# Fitting an antibody to a bacterial drug:proton antiporter

A lysine sits in a surface loop of this target, a positive charge among acidic neighbors. The target is a bacterial protein annotated as a drug:proton antiporter, possibly just one domain of it, and the binder is an antibody Fv.

Target: MSQHPEITVRQIASDDELSACLDIRRVVFIDEQGVSEVEEMDGKEHICDHLIALDGDEAVATSRLNWLDGTKLKIQRVAVLKPYRGSGIGLKMIREAIRIGSERPGIGMVILEAQVSAIGFYEKIGFVAEGPVFMDAGIEHRLMTLPLD

Starting antibody: VH: DVQLQESGPSLVKPSQTLSLTCSVTGDSISNDYWSWIRKFPGNRLEYMGYVQSPENIYYNPSLKSRISITRDTSKNQYYLDLNSVTTEDTATYYCANESRDYWGQGTLVTVSA VL: DIVLTQSPATLSVTPGNSVSLSCRASQSVHDFVHWYQQKSHESPRLLIKFAKYLLSGIPSRFSGSGSGTDFTLSINSVETEDFGMYFCQQLTLNSITFGGGTKLEIK

Computed backbone of the complex, before any changes:
């Protein structure tokens, strides 16, 4: 009874887990943030990899790993359910994505588009902000990159 | 505007390799996945496979060892090779990025002696 | 291999009437189903993603529903331009397949 369930972050292993990831994205992006369904569900799920964060058997966070042109990993669709925000799950997912990218032949870079308020978080991991600030959904963003090797 | 166009032979003999090219304009093929889909006589569709990169390729299991889908990013083209064809491979072949609703016009390939 | 069974194979309808086209999966595909239309001499056209999300530019008389194994494409008040073939497609991690199609034709 004194089990301390640890948040586990790994790649999904089934279509059931993919469905759970998409449900988290619906809650976070569609229900909370008002992103349109068609924009959020862009149809690329089957060509991307997906990370799932589990509290025991419960899916609580997700991200999508989009492999660009065989040379880059783009981390996308990072979503953490509200009760679990601020618990380090985002950091665990980003670190797992970097590990997976470093093991895949030909991948020399990890990229993401960070809200300006989150740049410091990604810099502590080793990402570097590049290029101009741009607006997305009324929030300032920057491209951030992490060379691998 | 993104445009896709199939090219290749309209007639192939049994046991030969069917080879088609899809030329893509208006977007770089290195940034997305690209599919081959065929329609048989009788209006049945079959998903043949896709390529995104050399390390992210899908093939329909029913076509397993006969199919190869490759790309040449310098030409902005991707290709279908279907080995050992039979008359059952007679179909209209489409190149597509179907999730973005981009389709070629289709090319009819007849396999006959 | 995941089989999608579409029924009926042919559906005859008088314009102005409403129809429903069925797609049934041999095992759960959650909501990972898309619907396509193909008119004579045209390439396929994507109508609906993820069982229910209507693409921009598709008339609102089209709608989709279902999850798991049973999916429906509905056309409210069929118009003459709606006649043609309709296909469901499923996209799970290890399988991408089309249904056999339903031909929608004038009665």

Structures and binding changes alike are computed, not measured. Numbering runs sequentially along each chain. Antibody residues are marked heavy-chain or light-chain, and all others belong to the target. Each variant is made from the current lead, initially the starting antibody.

## Variant 1

Heavy-chain S30 grazes L68 and D69, while heavy-chain Y33 rests against I47. True or false: heavy-chain S30H+Y33Q boosts affinity?

Prediction: False; affinity falls. The histidine hydrogen-bonds to D69 and the glutamine to H46, but heavy-chain D32 loses its salt bridge to K44, which may outweigh both gains.

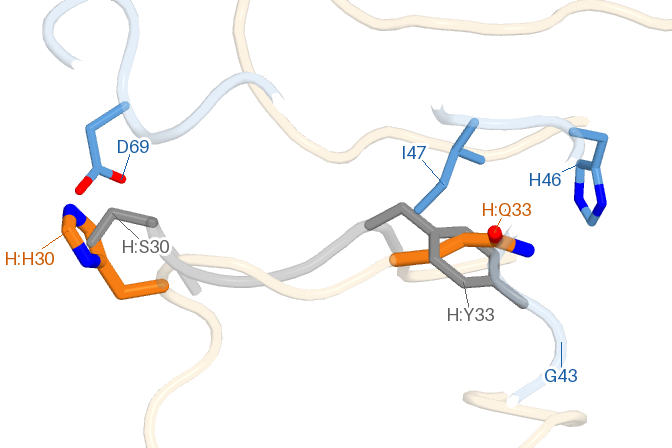
Heavy-chain S30H+Y33Q near G43, H46, I47 and D69, with old side chains gray, new ones orange and target residues blue. Only one of the repeated predictions is pictured each time, with dashes for its possible hydrogen bonds; the text counts only contacts that most of the models share.

## Variant 2

Light-chain N94 has no lasting target contact. Does light-chain N94K give the target a stronger partner?

Prediction: Yes, and it becomes the current lead. The lysine makes no lasting contact either, though light-chain F32 and L91 gain contacts with H46. Attraction to this acidic target might help, but the contacts offer no direct explanation.

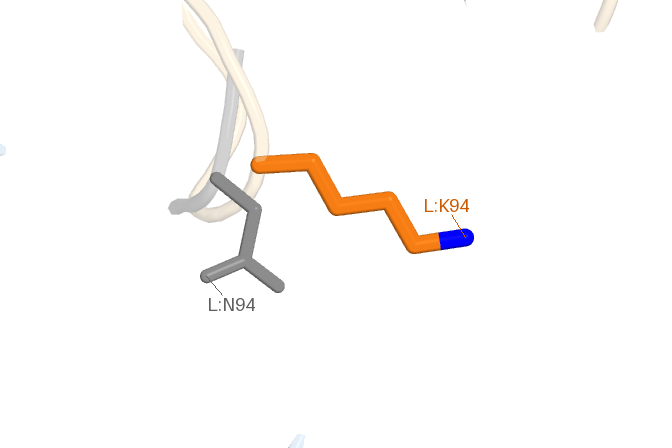
Light-chain N94K, with no target residue close enough to draw.

## Variant 3

Heavy-chain D32 forms a salt bridge with K44. Does heavy-chain D32G leave binding unchanged?

Prediction: No, binding drops sharply. The complex can no longer be modelled with confidence. Glycine removes the negative charge facing K44, suggesting that this pairing anchors the antibody.

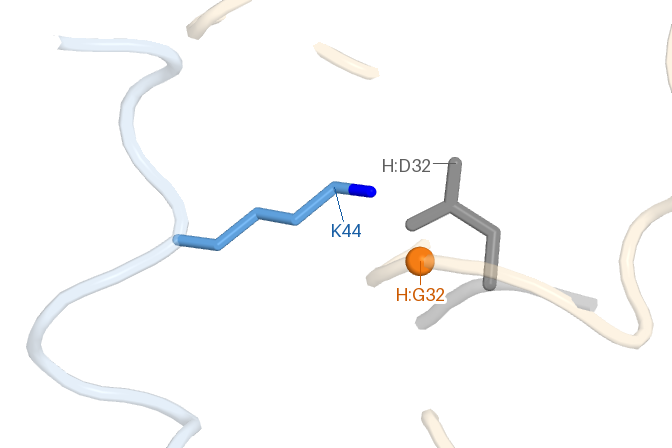
Heavy-chain D32G beside K44.

## Variant 4

Light-chain Y53 hydrogen-bonds to R26 and lies against E37 and M41. True or false: light-chain Y53V raises affinity?

Prediction: True, and the mutation is kept. Valine touches E37 and V38, giving up R26 and M41. A compact nonpolar group may fit this helix better than a long ring.

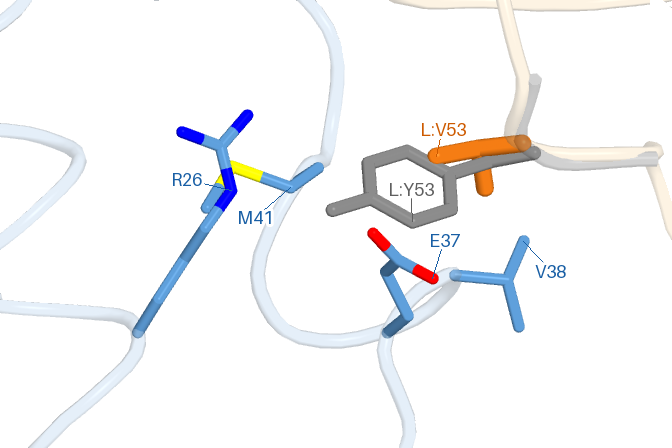
Light-chain Y53V among R26, E37, V38 and M41.

## Variant 5

Heavy-chain S30 touches D69, and heavy-chain Y50 contacts I47 and hydrogen-bonds to the H46 backbone. Does heavy-chain S30R+Y50H make a stronger partner?

Prediction: No, a roughly equivalent one, so the current lead stands. Arginine forms a salt bridge with D69, while histidine keeps I47 but loses the H46 bond. Gain and loss may cancel.

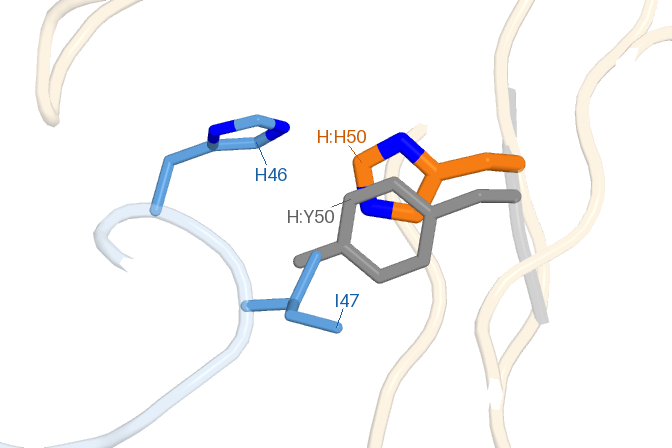
Heavy-chain Y50H beside H46 and I47.

## Variant 6

Light-chain L93 touches I12, S14 and D15, and its backbone hydrogen-bonds to D15. Does light-chain L93M leave binding unchanged?

Prediction: Yes, essentially, and leucine stays. Methionine trades I12 for A13 and retains the rest. The backbone bond needs no particular side chain, which may explain the tolerance.

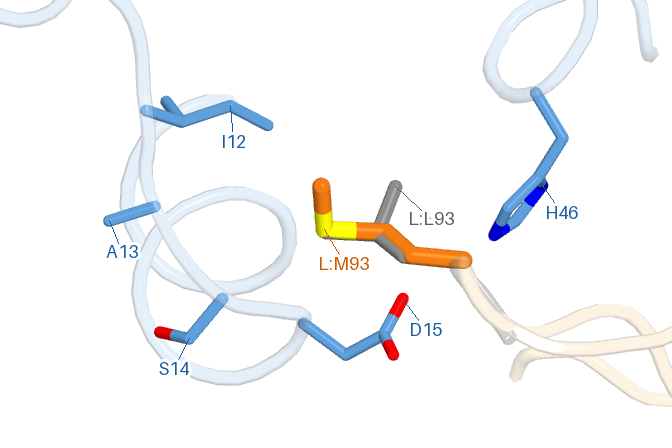
Light-chain L93M near I12, A13, S14, D15 and H46.

## Variant 7

Heavy-chain S99 lies against G43, and light-chain L91 meets H46 through contact and a backbone hydrogen bond. True or false: heavy-chain S99A + light-chain L91I boosts affinity?

Prediction: True, and both carry forward. Alanine still touches G43, and isoleucine touches H46 without the bond. Heavy-chain Y33 and Y50 now press against H46 as light-chain F32 leaves it. A snugger fit around the histidine is plausible, though neither mutation can be credited alone.

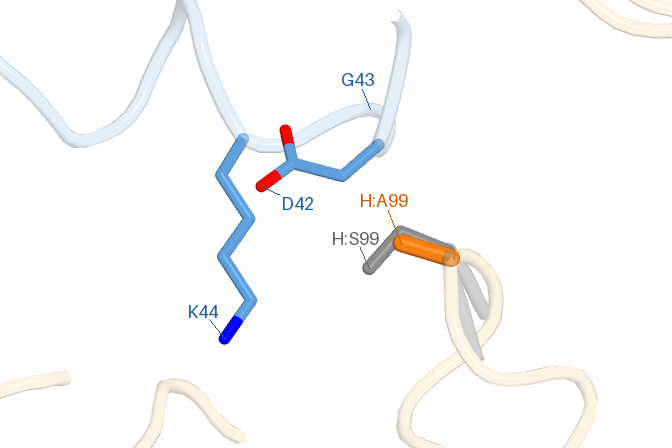
Heavy-chain S99A beside D42, G43 and K44.

## Variant 8

Light-chain V53 contacts E37 and V38. Does the reversion light-chain V53Y make a stronger partner?

Prediction: No, a weaker one. Tyrosine recovers R26 and M41, but both it and light-chain K49 are out of contact with V38. Nonpolar contact there seems worth more than the hydrogen bond to R26.

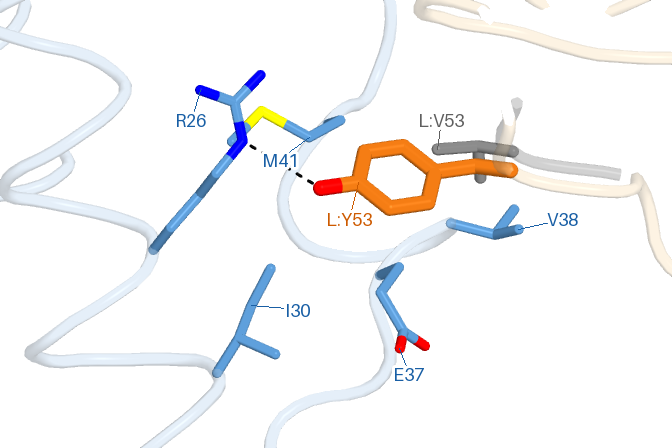
Light-chain V53Y among R26, I30, E37, V38 and M41.

## Variant 9

Light-chain I91 touches H46, and light-chain K94 just brushes D15. Does light-chain I91L+K94N leave binding unchanged?

Prediction: No, binding weakens. Leucine still meets H46, but heavy-chain Y33 no longer does, and asparagine has no lasting contact. Looser packing or the lost charge could be responsible.

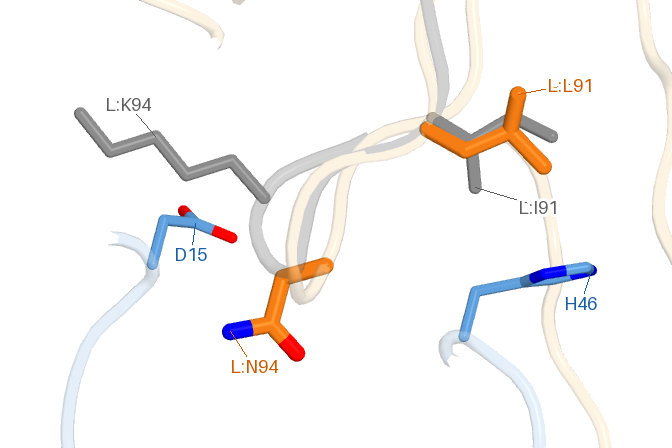
Light-chain I91L+K94N with D15 and H46.

## Variant 10

Heavy-chain A99 rests on G43 and light-chain I91 on H46. True or false: heavy-chain A99S + light-chain I91A raises affinity?

Prediction: False; affinity declines. Both positions keep their partners, yet heavy-chain Y33 and Y50 lose hold of H46. Alanine may be too small to support that arrangement, although the serine could also contribute.

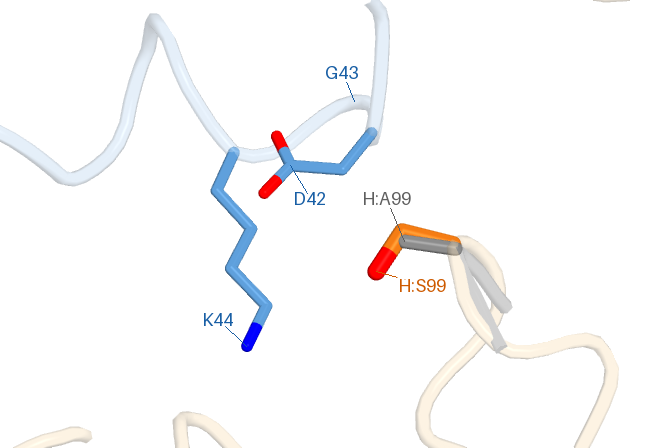
Heavy-chain A99S beside D42, G43 and K44.

## Variant 11

Heavy-chain Y50 contacts H46 and I47 and bonds to the H46 backbone, while light-chain F50 covers M41, G43 and E45. Does heavy-chain Y50N + light-chain F50Y make a stronger partner?

Prediction: No, a weaker one. Asparagine scarcely reaches H46, the new tyrosine loses E45, and the salt bridge from heavy-chain D32 to K44 disappears. Either mutation might unsettle the grip on this loop.

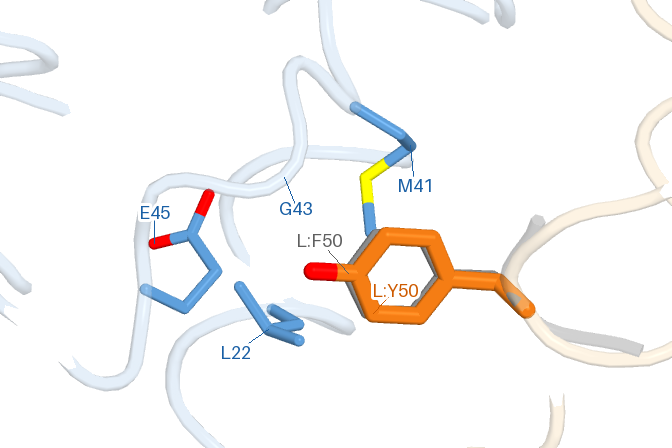
Light-chain F50Y near L22, M41, G43 and E45.

## Variant 12

Light-chain I91 sits against H46. Does light-chain I91M leave binding unchanged?

Prediction: No, binding goes down. Methionine keeps the contact and adds a backbone hydrogen bond, but heavy-chain Y33 loses H46, as it does with leucine or alanine here. Isoleucine's branching close to the backbone may hold this cluster in shape.

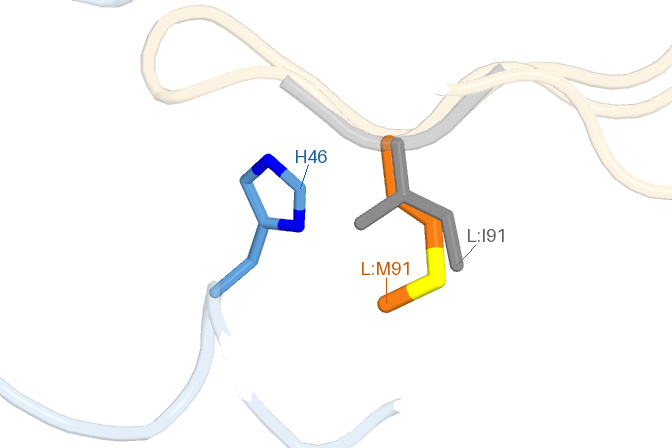
Light-chain I91M beside H46.

## Variant 13

Heavy-chain D32 pairs with K44. True or false: heavy-chain D32S boosts affinity?

Prediction: False; affinity falls steeply. Serine finds no lasting partner, and the bond from heavy-chain Y50 to the H46 backbone also goes. Together with the glycine result, this suggests that a small neutral residue cannot replace the carboxylate.

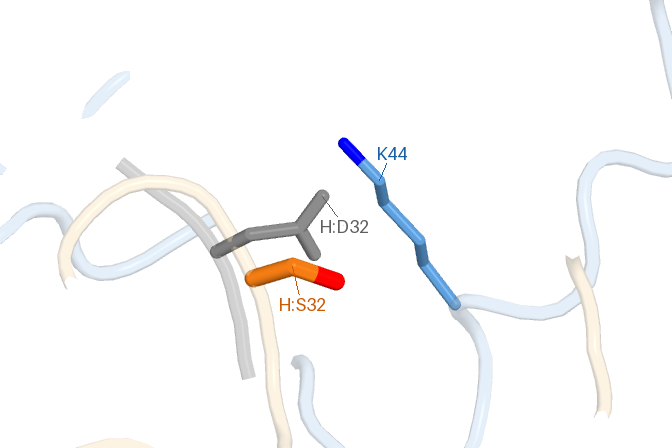
Heavy-chain D32S beside K44.

## Variant 14

Heavy-chain S53 touches D69, while heavy-chain R100 has no lasting target contact. Does heavy-chain S53N+R100E make a stronger partner?

Prediction: Yes, and it becomes the current lead. Asparagine hydrogen-bonds to the L68 backbone and touches D69 and G70. Glutamate forms another salt bridge with K44, replacing a charge that would repel lysine. Both changes plausibly help, but their shares are unknown.

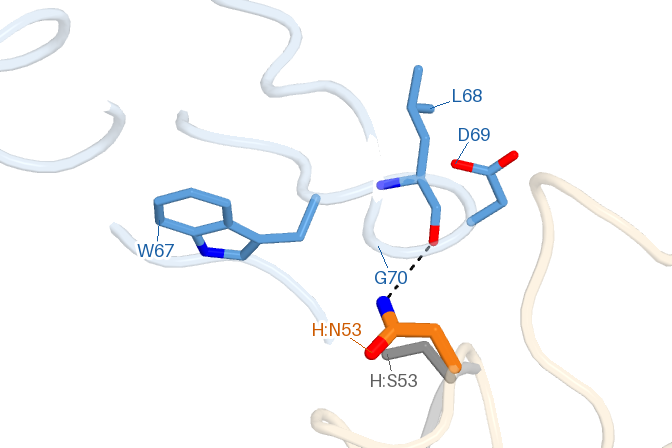
Heavy-chain S53N beside W67, L68, D69 and G70.

## Variant 15

Light-chain S56 skims V38. Does light-chain S56I leave binding unchanged?

Prediction: Yes, about the same, so serine stays. Isoleucine makes fuller contact with V38, but this extra packing, perhaps too peripheral, brings no clear benefit.

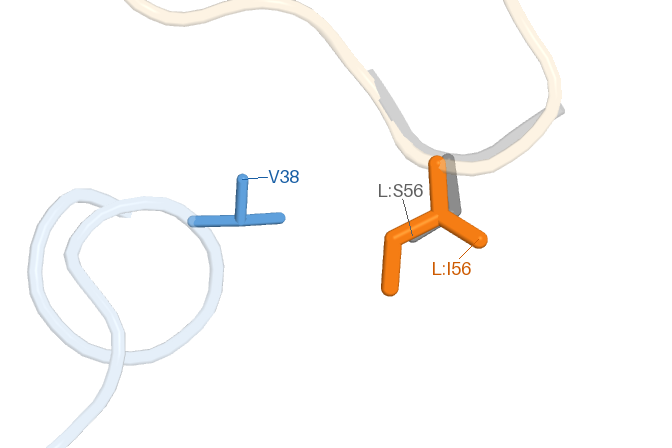
Light-chain S56I beside V38.

## Variant 16

Light-chain L55 only grazes V38. True or false: light-chain L55F raises affinity?

Prediction: False; affinity stays about level, and leucine remains. The ring also merely grazes V38, while light-chain K49 stops packing against it. The added bulk apparently finds little surface to cover.

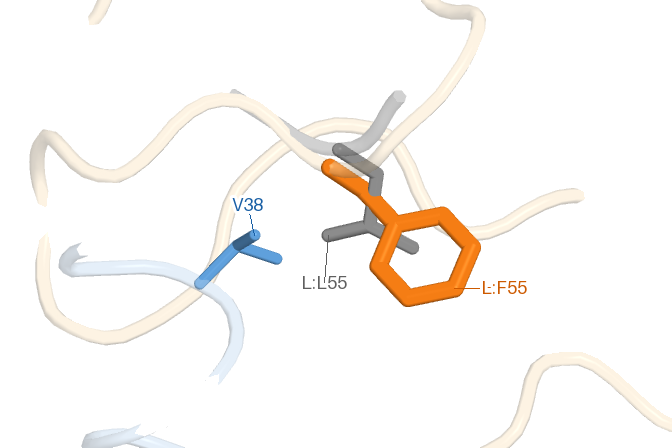
Light-chain L55F beside V38.

## What the target wants

The best design is variant 14, which carries heavy-chain S53N+S99A+R100E and light-chain Y53V+L91I+N94K. Its interface is modelled with confidence, and its predicted binding is far stronger than the starting antibody's.

Final antibody: VH: DVQLQESGPSLVKPSQTLSLTCSVTGDSISNDYWSWIRKFPGNRLEYMGYVQNPENIYYNPSLKSRISITRDTSKNQYYLDLNSVTTEDTATYYCANEAEDYWGQGTLVTVSA VL: DIVLTQSPATLSVTPGNSVSLSCRASQSVHDFVHWYQQKSHESPRLLIKFAKVLLSGIPSRFSGSGSGTDFTLSINSVETEDFGMYFCQQITLKSITFGGGTKLEIK

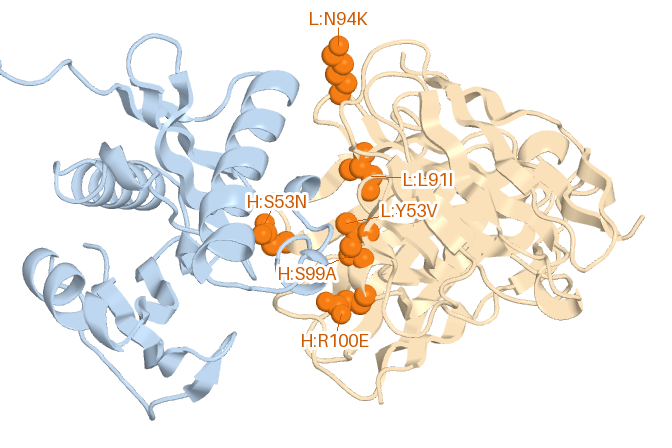
The whole final complex, with the target pale blue, the antibody pale orange and side chains that differ from the start as orange spheres.

The predictions favor negative charge facing K44, above all heavy-chain D32, joined in the best design by heavy-chain E100. Around H46 and I47 they favor light-chain I91 alongside the rings of heavy-chain Y33 and Y50. They also favor compact light-chain V53 against E37 and V38 and, for less clear reasons, light-chain K94. Heavy-chain A99 at G43 and heavy-chain N53 at the L68 backbone fit well, though neither is tested alone.

Light-chain H30, D31 and F32 hold the surface from D15 to R26 but are never varied. Light-chain position 93 accepts leucine or methionine, and extra bulk at light-chain 55 or 56 brings no clear predicted gain.

The predictions argue against neutralizing heavy-chain D32, restoring tyrosine at light-chain 53, or accepting a new hydrogen bond at the expense of the K44 salt bridge or the packing around H46.